Shaping a minibinder against a bacterial thioredoxin

A phenylalanine in a surface loop was the most distinctive residue of the site on this target, a thioredoxin from Actinomycetota. On one side of it lay strands bearing nonpolar side chains, and on the other a polar loop leading into a helix. All structures and binding outcomes here were computed, and no affinity measurement supports them.

Target sequence: MGLRSIDSPRRRPAPTTAHLTDSAGVTHVLTLEPRTLIVAVKSNCDGCRPFVEDLSIEFSDWRLIVVTRDPKPPEAGHRTVWFAPELMDDLEVVSAPFFVALDGSPLNVVTEGVVFAPEQVAREISEF

Starting binder, 64 residues: QRYRVENPTLEEFFEMIREGKEFFKDPEKFRRVVESKINNDDSFKGFSEEERRRIREVLDELLA

Predicted complex (target, then binder):
């Protein structure tokens, strides 16, 4: 029983903007668009490593944004990880790796969850 | 529909492990990912030492 029943509240609204802070401390304001995939990562998280370290990972036509509450120095060859604690609060994300798939008009969370591997994210969002 | 599971019961976590294992070719890598989650993820740190032992037993059997 890895995922909860659909009888729970499920089409929760999404924020329409995000404040993403880069490694230089510069905050960018982004309008969140349909088919956006937010993946939350953190330190001491072995399941998070592919999302940061494997630049070949793609999710079809979903725009991937990797976020964290744990600001870290950038590393060459790694994916950009945005410091975005407010976005994570708005999305109620407290675990990692955790994905949130945003879609629809108005923008909403269409699916989300805890995963062990990126392939689980790909499988879940393939139904949308 | 599917939603994430946070603060799972032990039985729910066993189901997550069984499902997640299929995405790993290297059993030791899967073990490290599961260990990292129960030790370091706030949503999954609530298992007792006895429950952690049972999780490791399930991993040993599943990955044998």
């Amino acid at each position: 029983m890895g995922l909860r029943s659909i009888d729970s509240p499920r089409r929760r609204p999404a924020p329409t903007t995000a404040h993403l802070t880069d490694s230089a401390g510069v905050t960018h304001v982004l309008t969140l668009e349909p088919r956006t995939l937010i993946v939350a990562v953190k330190s001491n998280c072995d399941g998070c490593r592919p999302f940061v370290e494997d630049l070949s990972i793609e999710f079809s036509d979903w725009r991937l944004i990797v976020v964290t509450r744990d600001p870290k120095p950038p590393e060459a060859g790694h994916r950009t990880v945005w410091f975005a604690p407010e976005l994570m609060d708005d999305l109620e994300v407290v675990s990692a790796p955790f994905f949130v798939a945003l879609d629809g008009s108005p923008l909403n969370v269409v699916t989300e969850g805890v995963v062990f591997a990126p392939e689980q994210v790909a499988r879940e969002i393939s139904e949308f | 529909q599917r939603y994430r599971v946070e603060n799972p019961t032990l039985e729910e976590f066993f189901e997550m492990i069984r499902e997640g294992k299929e995405f790993f070719k290297d059993p030791e890598k899967f073990r490290r990912v599961v260990e990292s989650k129960i030790n370091n993820d706030d949503s999954f740190k609530g298992f007792s030492e006895e429950e952690r032992r049972r999780i490791r037993e399930v991993l040993d059997e599943l990955l044998a």

At the outset, binder residues Phe13 and Met16 in helix 1, Phe24 in the following loop, and Phe30, Val33, Val34 and Lys37 in helix 2 surrounded that phenylalanine, target Phe116. Each mutant was compared with the parent sequence, meaning the best design so far. Residues belong to the binder unless assigned to the target.

When Tyr3 to Phe, Glu19 to Ser and Asp41 to Tyr were introduced, predicted binding declined sharply. Glu19 had formed a salt bridge with target Arg123, and loop residue Asp41 had hydrogen-bonded to target Ser95 and Ala96. The mutant could not be placed reliably, perhaps for want of these carboxylates.

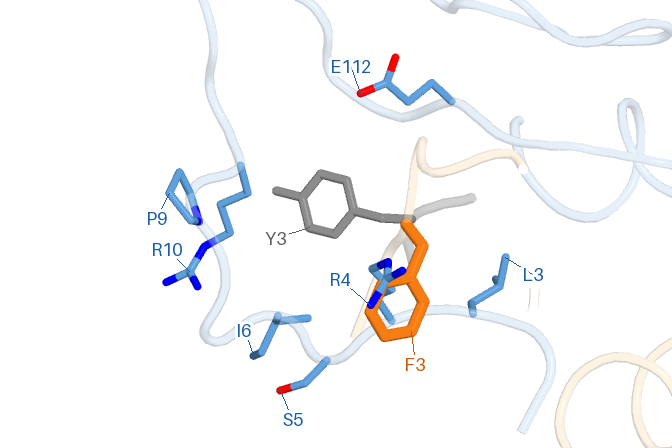
Tyr3 to Phe near target Leu3, Arg4 and Glu112, with the old side chain gray, the new one orange and target residues blue. These views use one predicted model apiece and draw its polar contacts as dashes; the discussion ignores those that don't recur across predictions.

Given Gln1 to Asp, Arg2 to Lys and Tyr3 to Val, binding was expected to diminish. The original residues had brushed the target's amino terminus, whereas their replacements made no lasting contact, suggesting that even light contacts contributed.

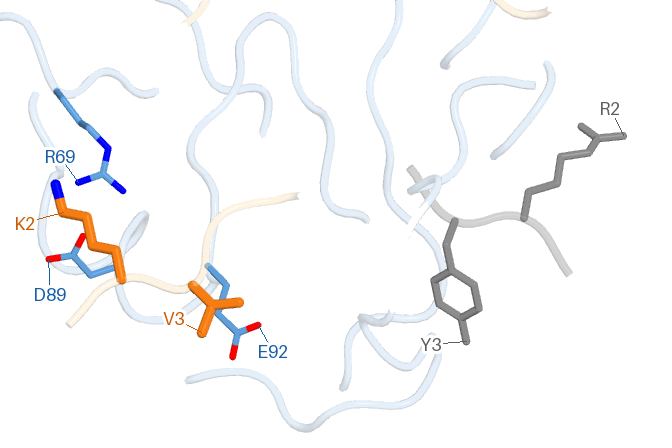
Arg2 to Lys and Tyr3 to Val, with target Arg69, Asp89 and Glu92.

Together, Glu6 to Leu, Gly20 to Ala and Asn40 to Tyr made the design bind better in the prediction. Ala20 added a methyl group against target Phe116, and Ile17 joined it there. Leu6 only grazed the target, while Tyr40 retained contact with target Lys42 and Asn44. Alanine may have both filled space and steadied helix 1, although its effect was not isolated. This mutant became the parent sequence.

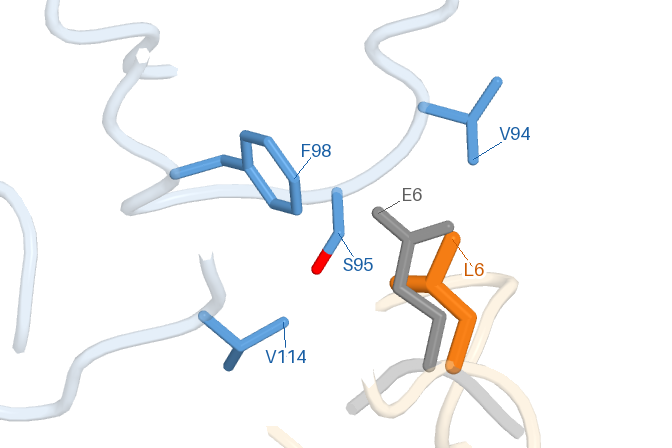
Glu6 to Leu, with target Val94, Ser95, Phe98 and Val114.

For Arg4 to His, Arg32 to Ile and Tyr40 to His, predicted affinity was similar to that of the parent sequence. Arg4 gave up salt bridges to target Glu92 and Glu112, and Arg32 its bridge to target Asp46. New hydrogen bonds, from His4 to target Val114 and Glu124 and from His40 to target Asn44, may have compensated. The mutations were not kept.

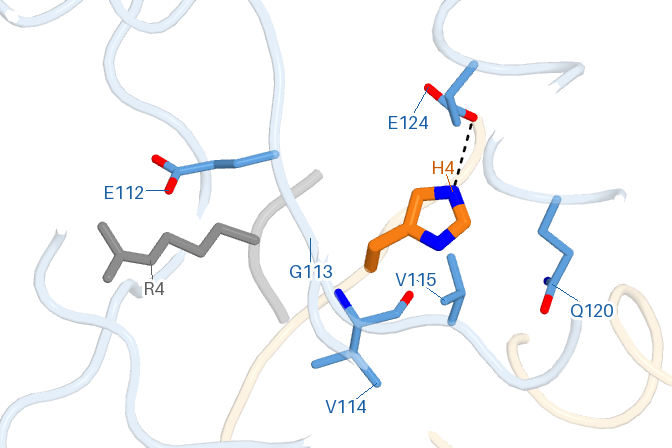
Arg4 to His, with target Glu112, Val114 and Glu124.

When Gln1 to Ile, Phe24 to Arg and Tyr40 to His were introduced, modelled binding fell steeply, and no convincing complex emerged. Since His40 had just been tolerated, a likelier cause was Arg24, which put a charge where an aromatic ring had covered target Phe116 and Ala117.

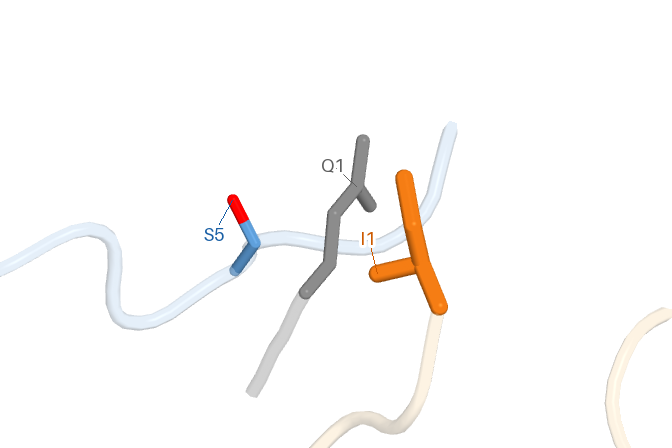
Gln1 to Ile, with target Ser5.

Given Arg4 to Glu, Glu12 to Ala and Val34 to Tyr, much weaker binding was expected. The mutant's placement was uncertain, but Glu4 may have been repelled by target Glu92 and Glu112, and tyrosine may have been too bulky for valine's place against target Phe116.

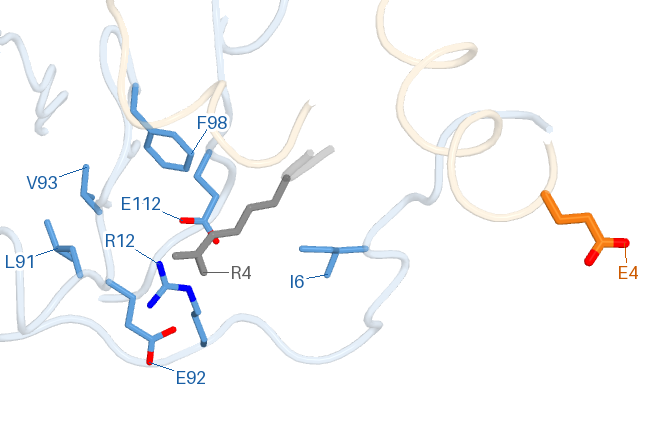
Arg4 to Glu, with target Glu92, Phe98 and Glu112.

Tyr3 to Phe, Ser36 to Asn and Lys37 to His made the design a far poorer predicted binder. Position 3 left target Leu3, yet Asn36 added hydrogen bonds to target Asn44, and His37 still met target Phe116. The contacts did not explain so large a loss.

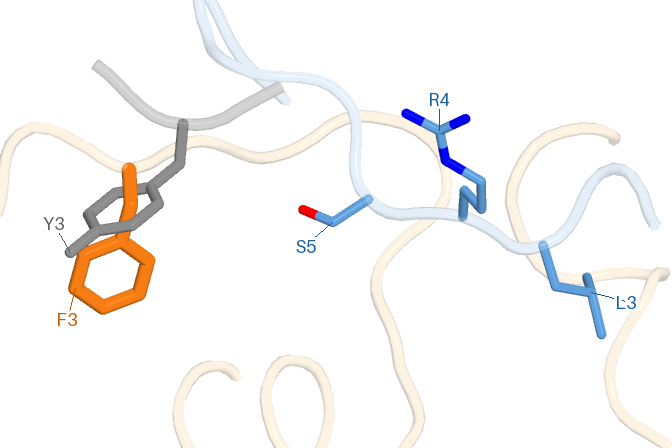
Tyr3 to Phe, with target Leu3, Arg4 and Ser5.

For Leu6 to Pro, Glu22 to Pro and Ser43 to Pro, computed affinity was about the same. Loop residues 6 and 43 had had little contact to lose. Salt bridges from Glu22 to target Arg123 and from Arg32 to target Asp46 disappeared, perhaps offset by one between Arg2 and target Glu124. The parent sequence was retained.

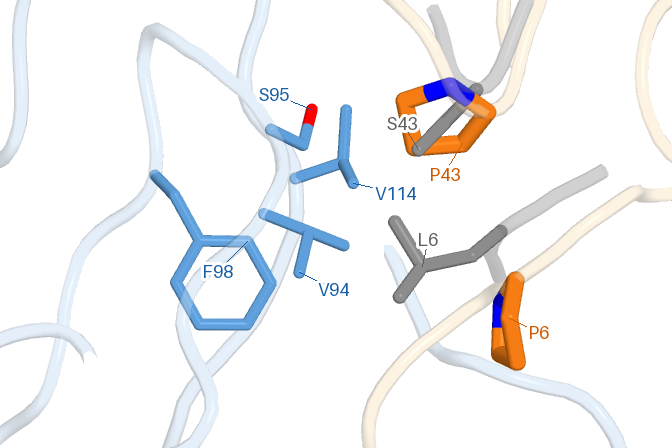
Leu6 to Pro and Ser43 to Pro, with target Val94, Ser95 and Phe98.

When Tyr3 to Phe, Arg32 to Gln and Val33 to Ser were introduced, predicted binding dropped greatly. Gln32 could not form the salt bridge to target Asp46, and small, polar Ser33 scarcely reached target Gly47 and Phe116, where valine had rested. Helix 2 probably lost its grip, although Phe3, which again left target Leu3, may have shared the blame.

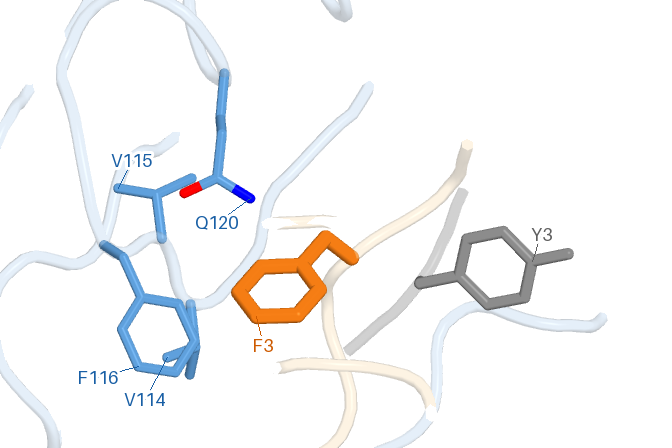
Tyr3 to Phe, with target Val114, Phe116 and Gln120.

Given Val5 to Gly, Lys29 to Ala and Lys37 to Met, binding was expected to improve. Met37 lay against target Phe116 as lysine had, but without a charge to bury, while Ala29 stayed clear of the target. Gly5 gave up valine's contact with target Leu3, and its flexibility may have let the loop settle: Arg4 gained a backbone hydrogen bond with target Val114, and Leu6 reached target Phe98. Asp41 also paired with target Lys42. All three mutations were carried forward.

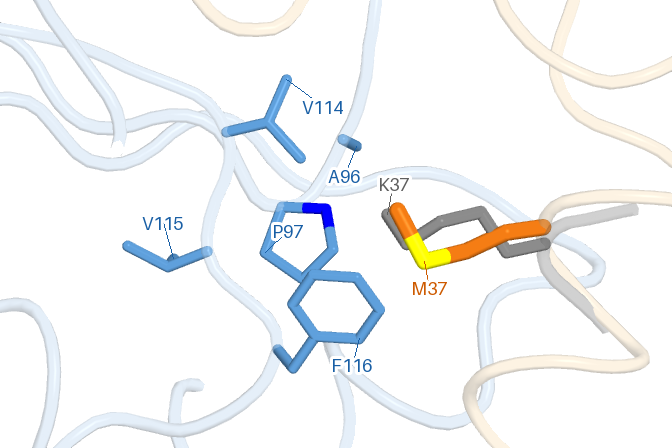
Lys37 to Met, with target Ala96, Val114 and Phe116.

Glu15 to Gln, Ala20 to Glu and Asp41 to Glu made modelled binding much worse, leaving no dependable complex. Glu20 probably forced a charge against target Phe116, and the longer Glu41 may have fitted poorly among target Lys42, Ser95 and Ala96.

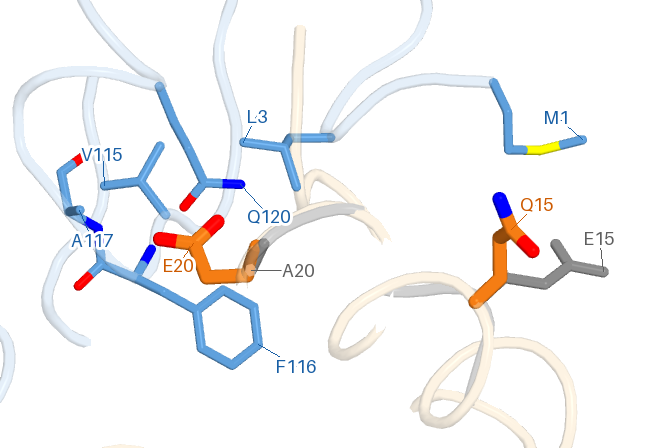
Ala20 to Glu and Glu15 to Gln, with target Met1, Phe116 and Gln120.

For Gln1 to Arg, Gly5 to Asp and Leu6 to Lys, predicted affinity was far lower. Arg1 gained a salt bridge to target Glu92, but Lys6 lost leucine's packing against target Phe98 and Val114, and Arg4 lost its backbone bond to that valine. The new charge pair apparently could not replace this close fit.

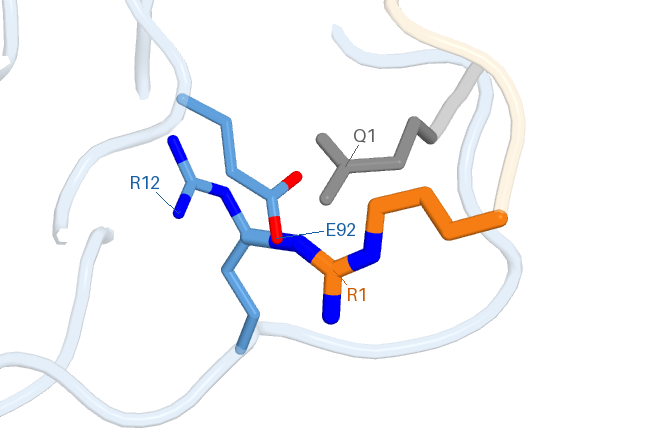
Gln1 to Arg, with target Arg12 and Glu92.

When Arg2 to Asp, Leu6 to Met and Phe24 to His were introduced, computed binding declined severely. Met6 left the nonpolar patch that leucine had covered, and His24 hydrogen-bonded to the backbone of target Phe116 instead of packing against the residue. Lost hydrophobic contact was a plausible cause.

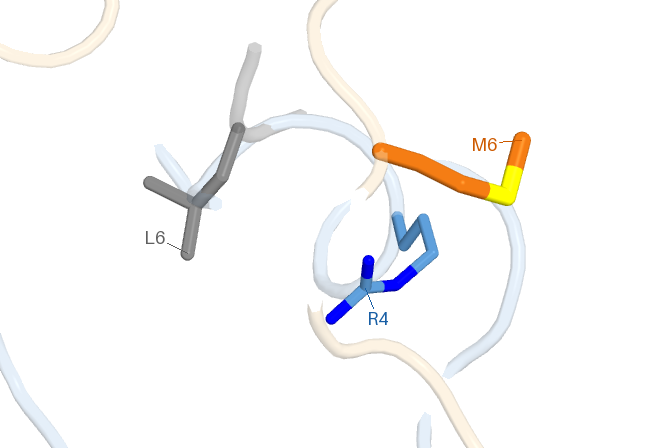
Leu6 to Met, with target Arg4.

Given Arg4 to Asn, Glu19 to Arg and Asp41 to Val, binding was expected to be greatly diminished. No trustworthy arrangement was found, possibly because two polar anchors went at once: Arg4 had paired with target Glu112, and Asp41 with target Lys42.

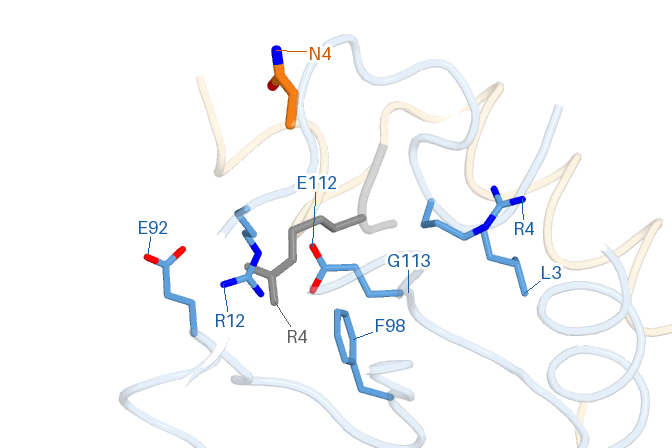
Arg4 to Asn, with target Glu92, Phe98 and Glu112.

Gln1 to Phe, Arg2 to Asn and Met37 to Pro made the design bind far worse in the prediction, with no clear docking position. The first two residues had made little contact, so suspicion fell on proline, which lacks an amide hydrogen and could have distorted helix 2 beside target Phe116.

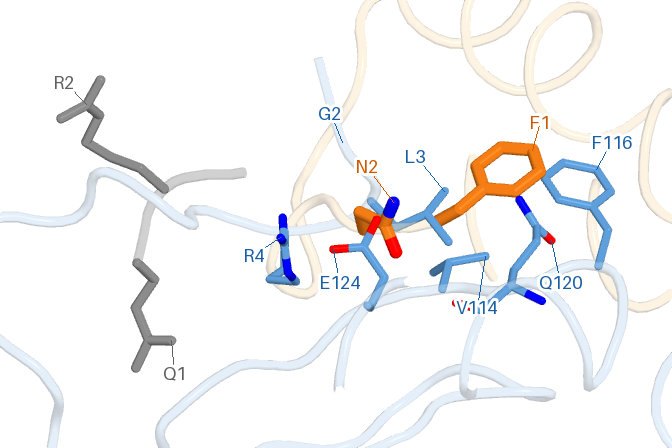
Gln1 to Phe and Arg2 to Asn, with target Leu3, Val114 and Glu124.

For Gly5 to Trp, Glu15 to Asp and Met16 to Leu, modelled affinity was much lower. Trp5 lay against target Leu3, Arg4 and Ser5, but binder positions 4, 6 and 16 all lost contacts with target Val114. The large ring may have drawn the loop away from that strand.

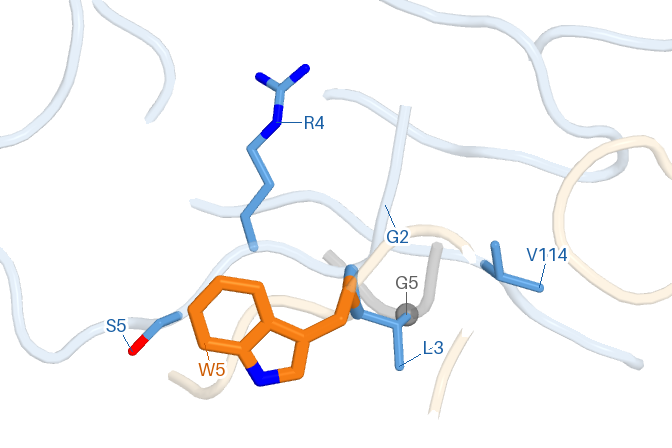
Gly5 to Trp, with target Leu3, Arg4, Ser5 and Val114.

When Tyr3 to Glu, Ala20 to Trp and Phe23 to Arg were introduced, predicted binding declined. The binder docked differently: position 20 moved from target Phe116 to target Pro13 and Pro106, and position 23 from the helix bearing target Gln120 to target Arg11 and Arg12. Tryptophan was probably too large for alanine's space.

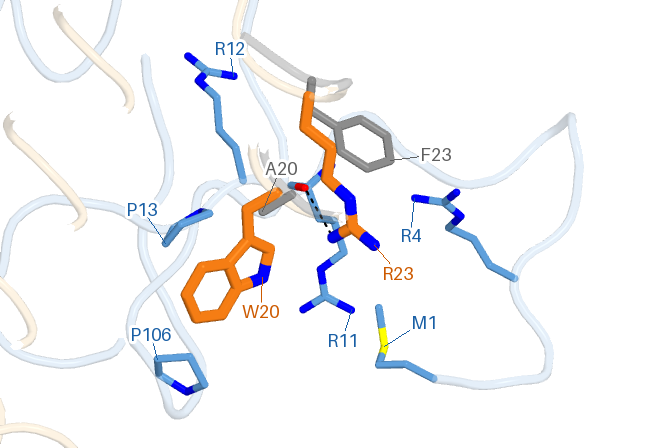
Phe23 to Arg and Ala20 to Trp, with target Arg11, Arg12, Pro13 and Pro106.

Glu22 to Pro, Ser36 to Asp and Val58 to Leu made the design a better predicted binder. Asp36, in helix 2, kept serine's hydrogen bond to the backbone of target Asp46 and nestled against target Asn44 and Cys45. Arg32 regained its salt bridge to target Asp46, perhaps easing repulsion between the aspartates. Pro22 in helix 1 and Leu58 in helix 3 made no persistent target contact, so any contribution was presumably indirect. All three were kept.

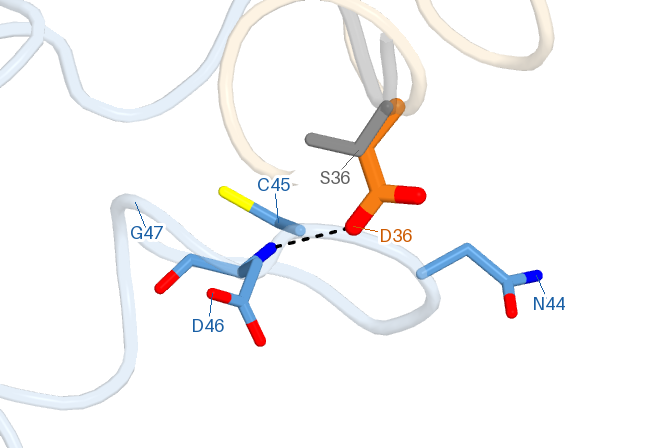
Ser36 to Asp, with target Asn44, Cys45, Asp46 and Gly47.

That mutant was the best overall, and was predicted to bind far better than the starting design. It carried Gly5, Leu6, Ala20, Pro22, Ala29, Asp36, Met37, Tyr40 and Leu58.

Final sequence: QRYRGLNPTLEEFFEMIREAKPFFKDPEAFRRVVEDMINYDDSFKGFSEEERRRIRELLDELLA

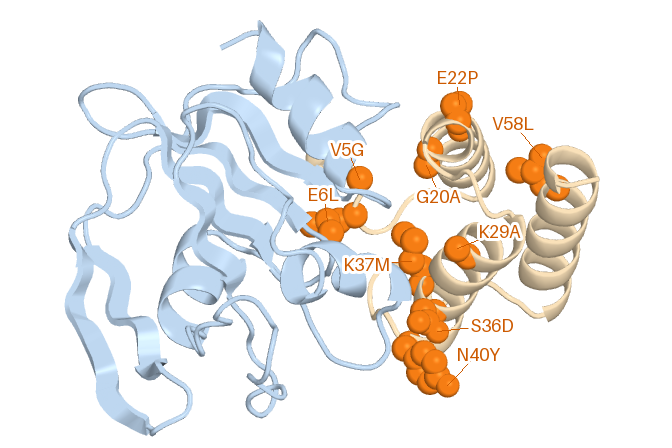
The final complex, with the target pale blue, the binder pale orange and side chains that differ from the start as orange spheres.

Because the mutations came in groups, the preferences of single positions remained inferences. Above all, the predictions favored a snug, uncharged enclosure for target Phe116, with aliphatic Met16, Ile17, Val33, Val34 and Met37, small Ala20 and aromatic Phe24. Along the target's strands they favored Arg4 paired with target Glu112, a flexible Gly5, and Leu6 against target Phe98 and Val114. At the polar edge they favored Asp41 beside target Lys42 and Ser95, with Arg32 and Asp36 around target Asp46. They disfavored mutants that brought charge, polarity or excess bulk to target Phe116, put proline at position 37, replaced Tyr3 or Asp41, or pulled the binder's first loop away from target Val114.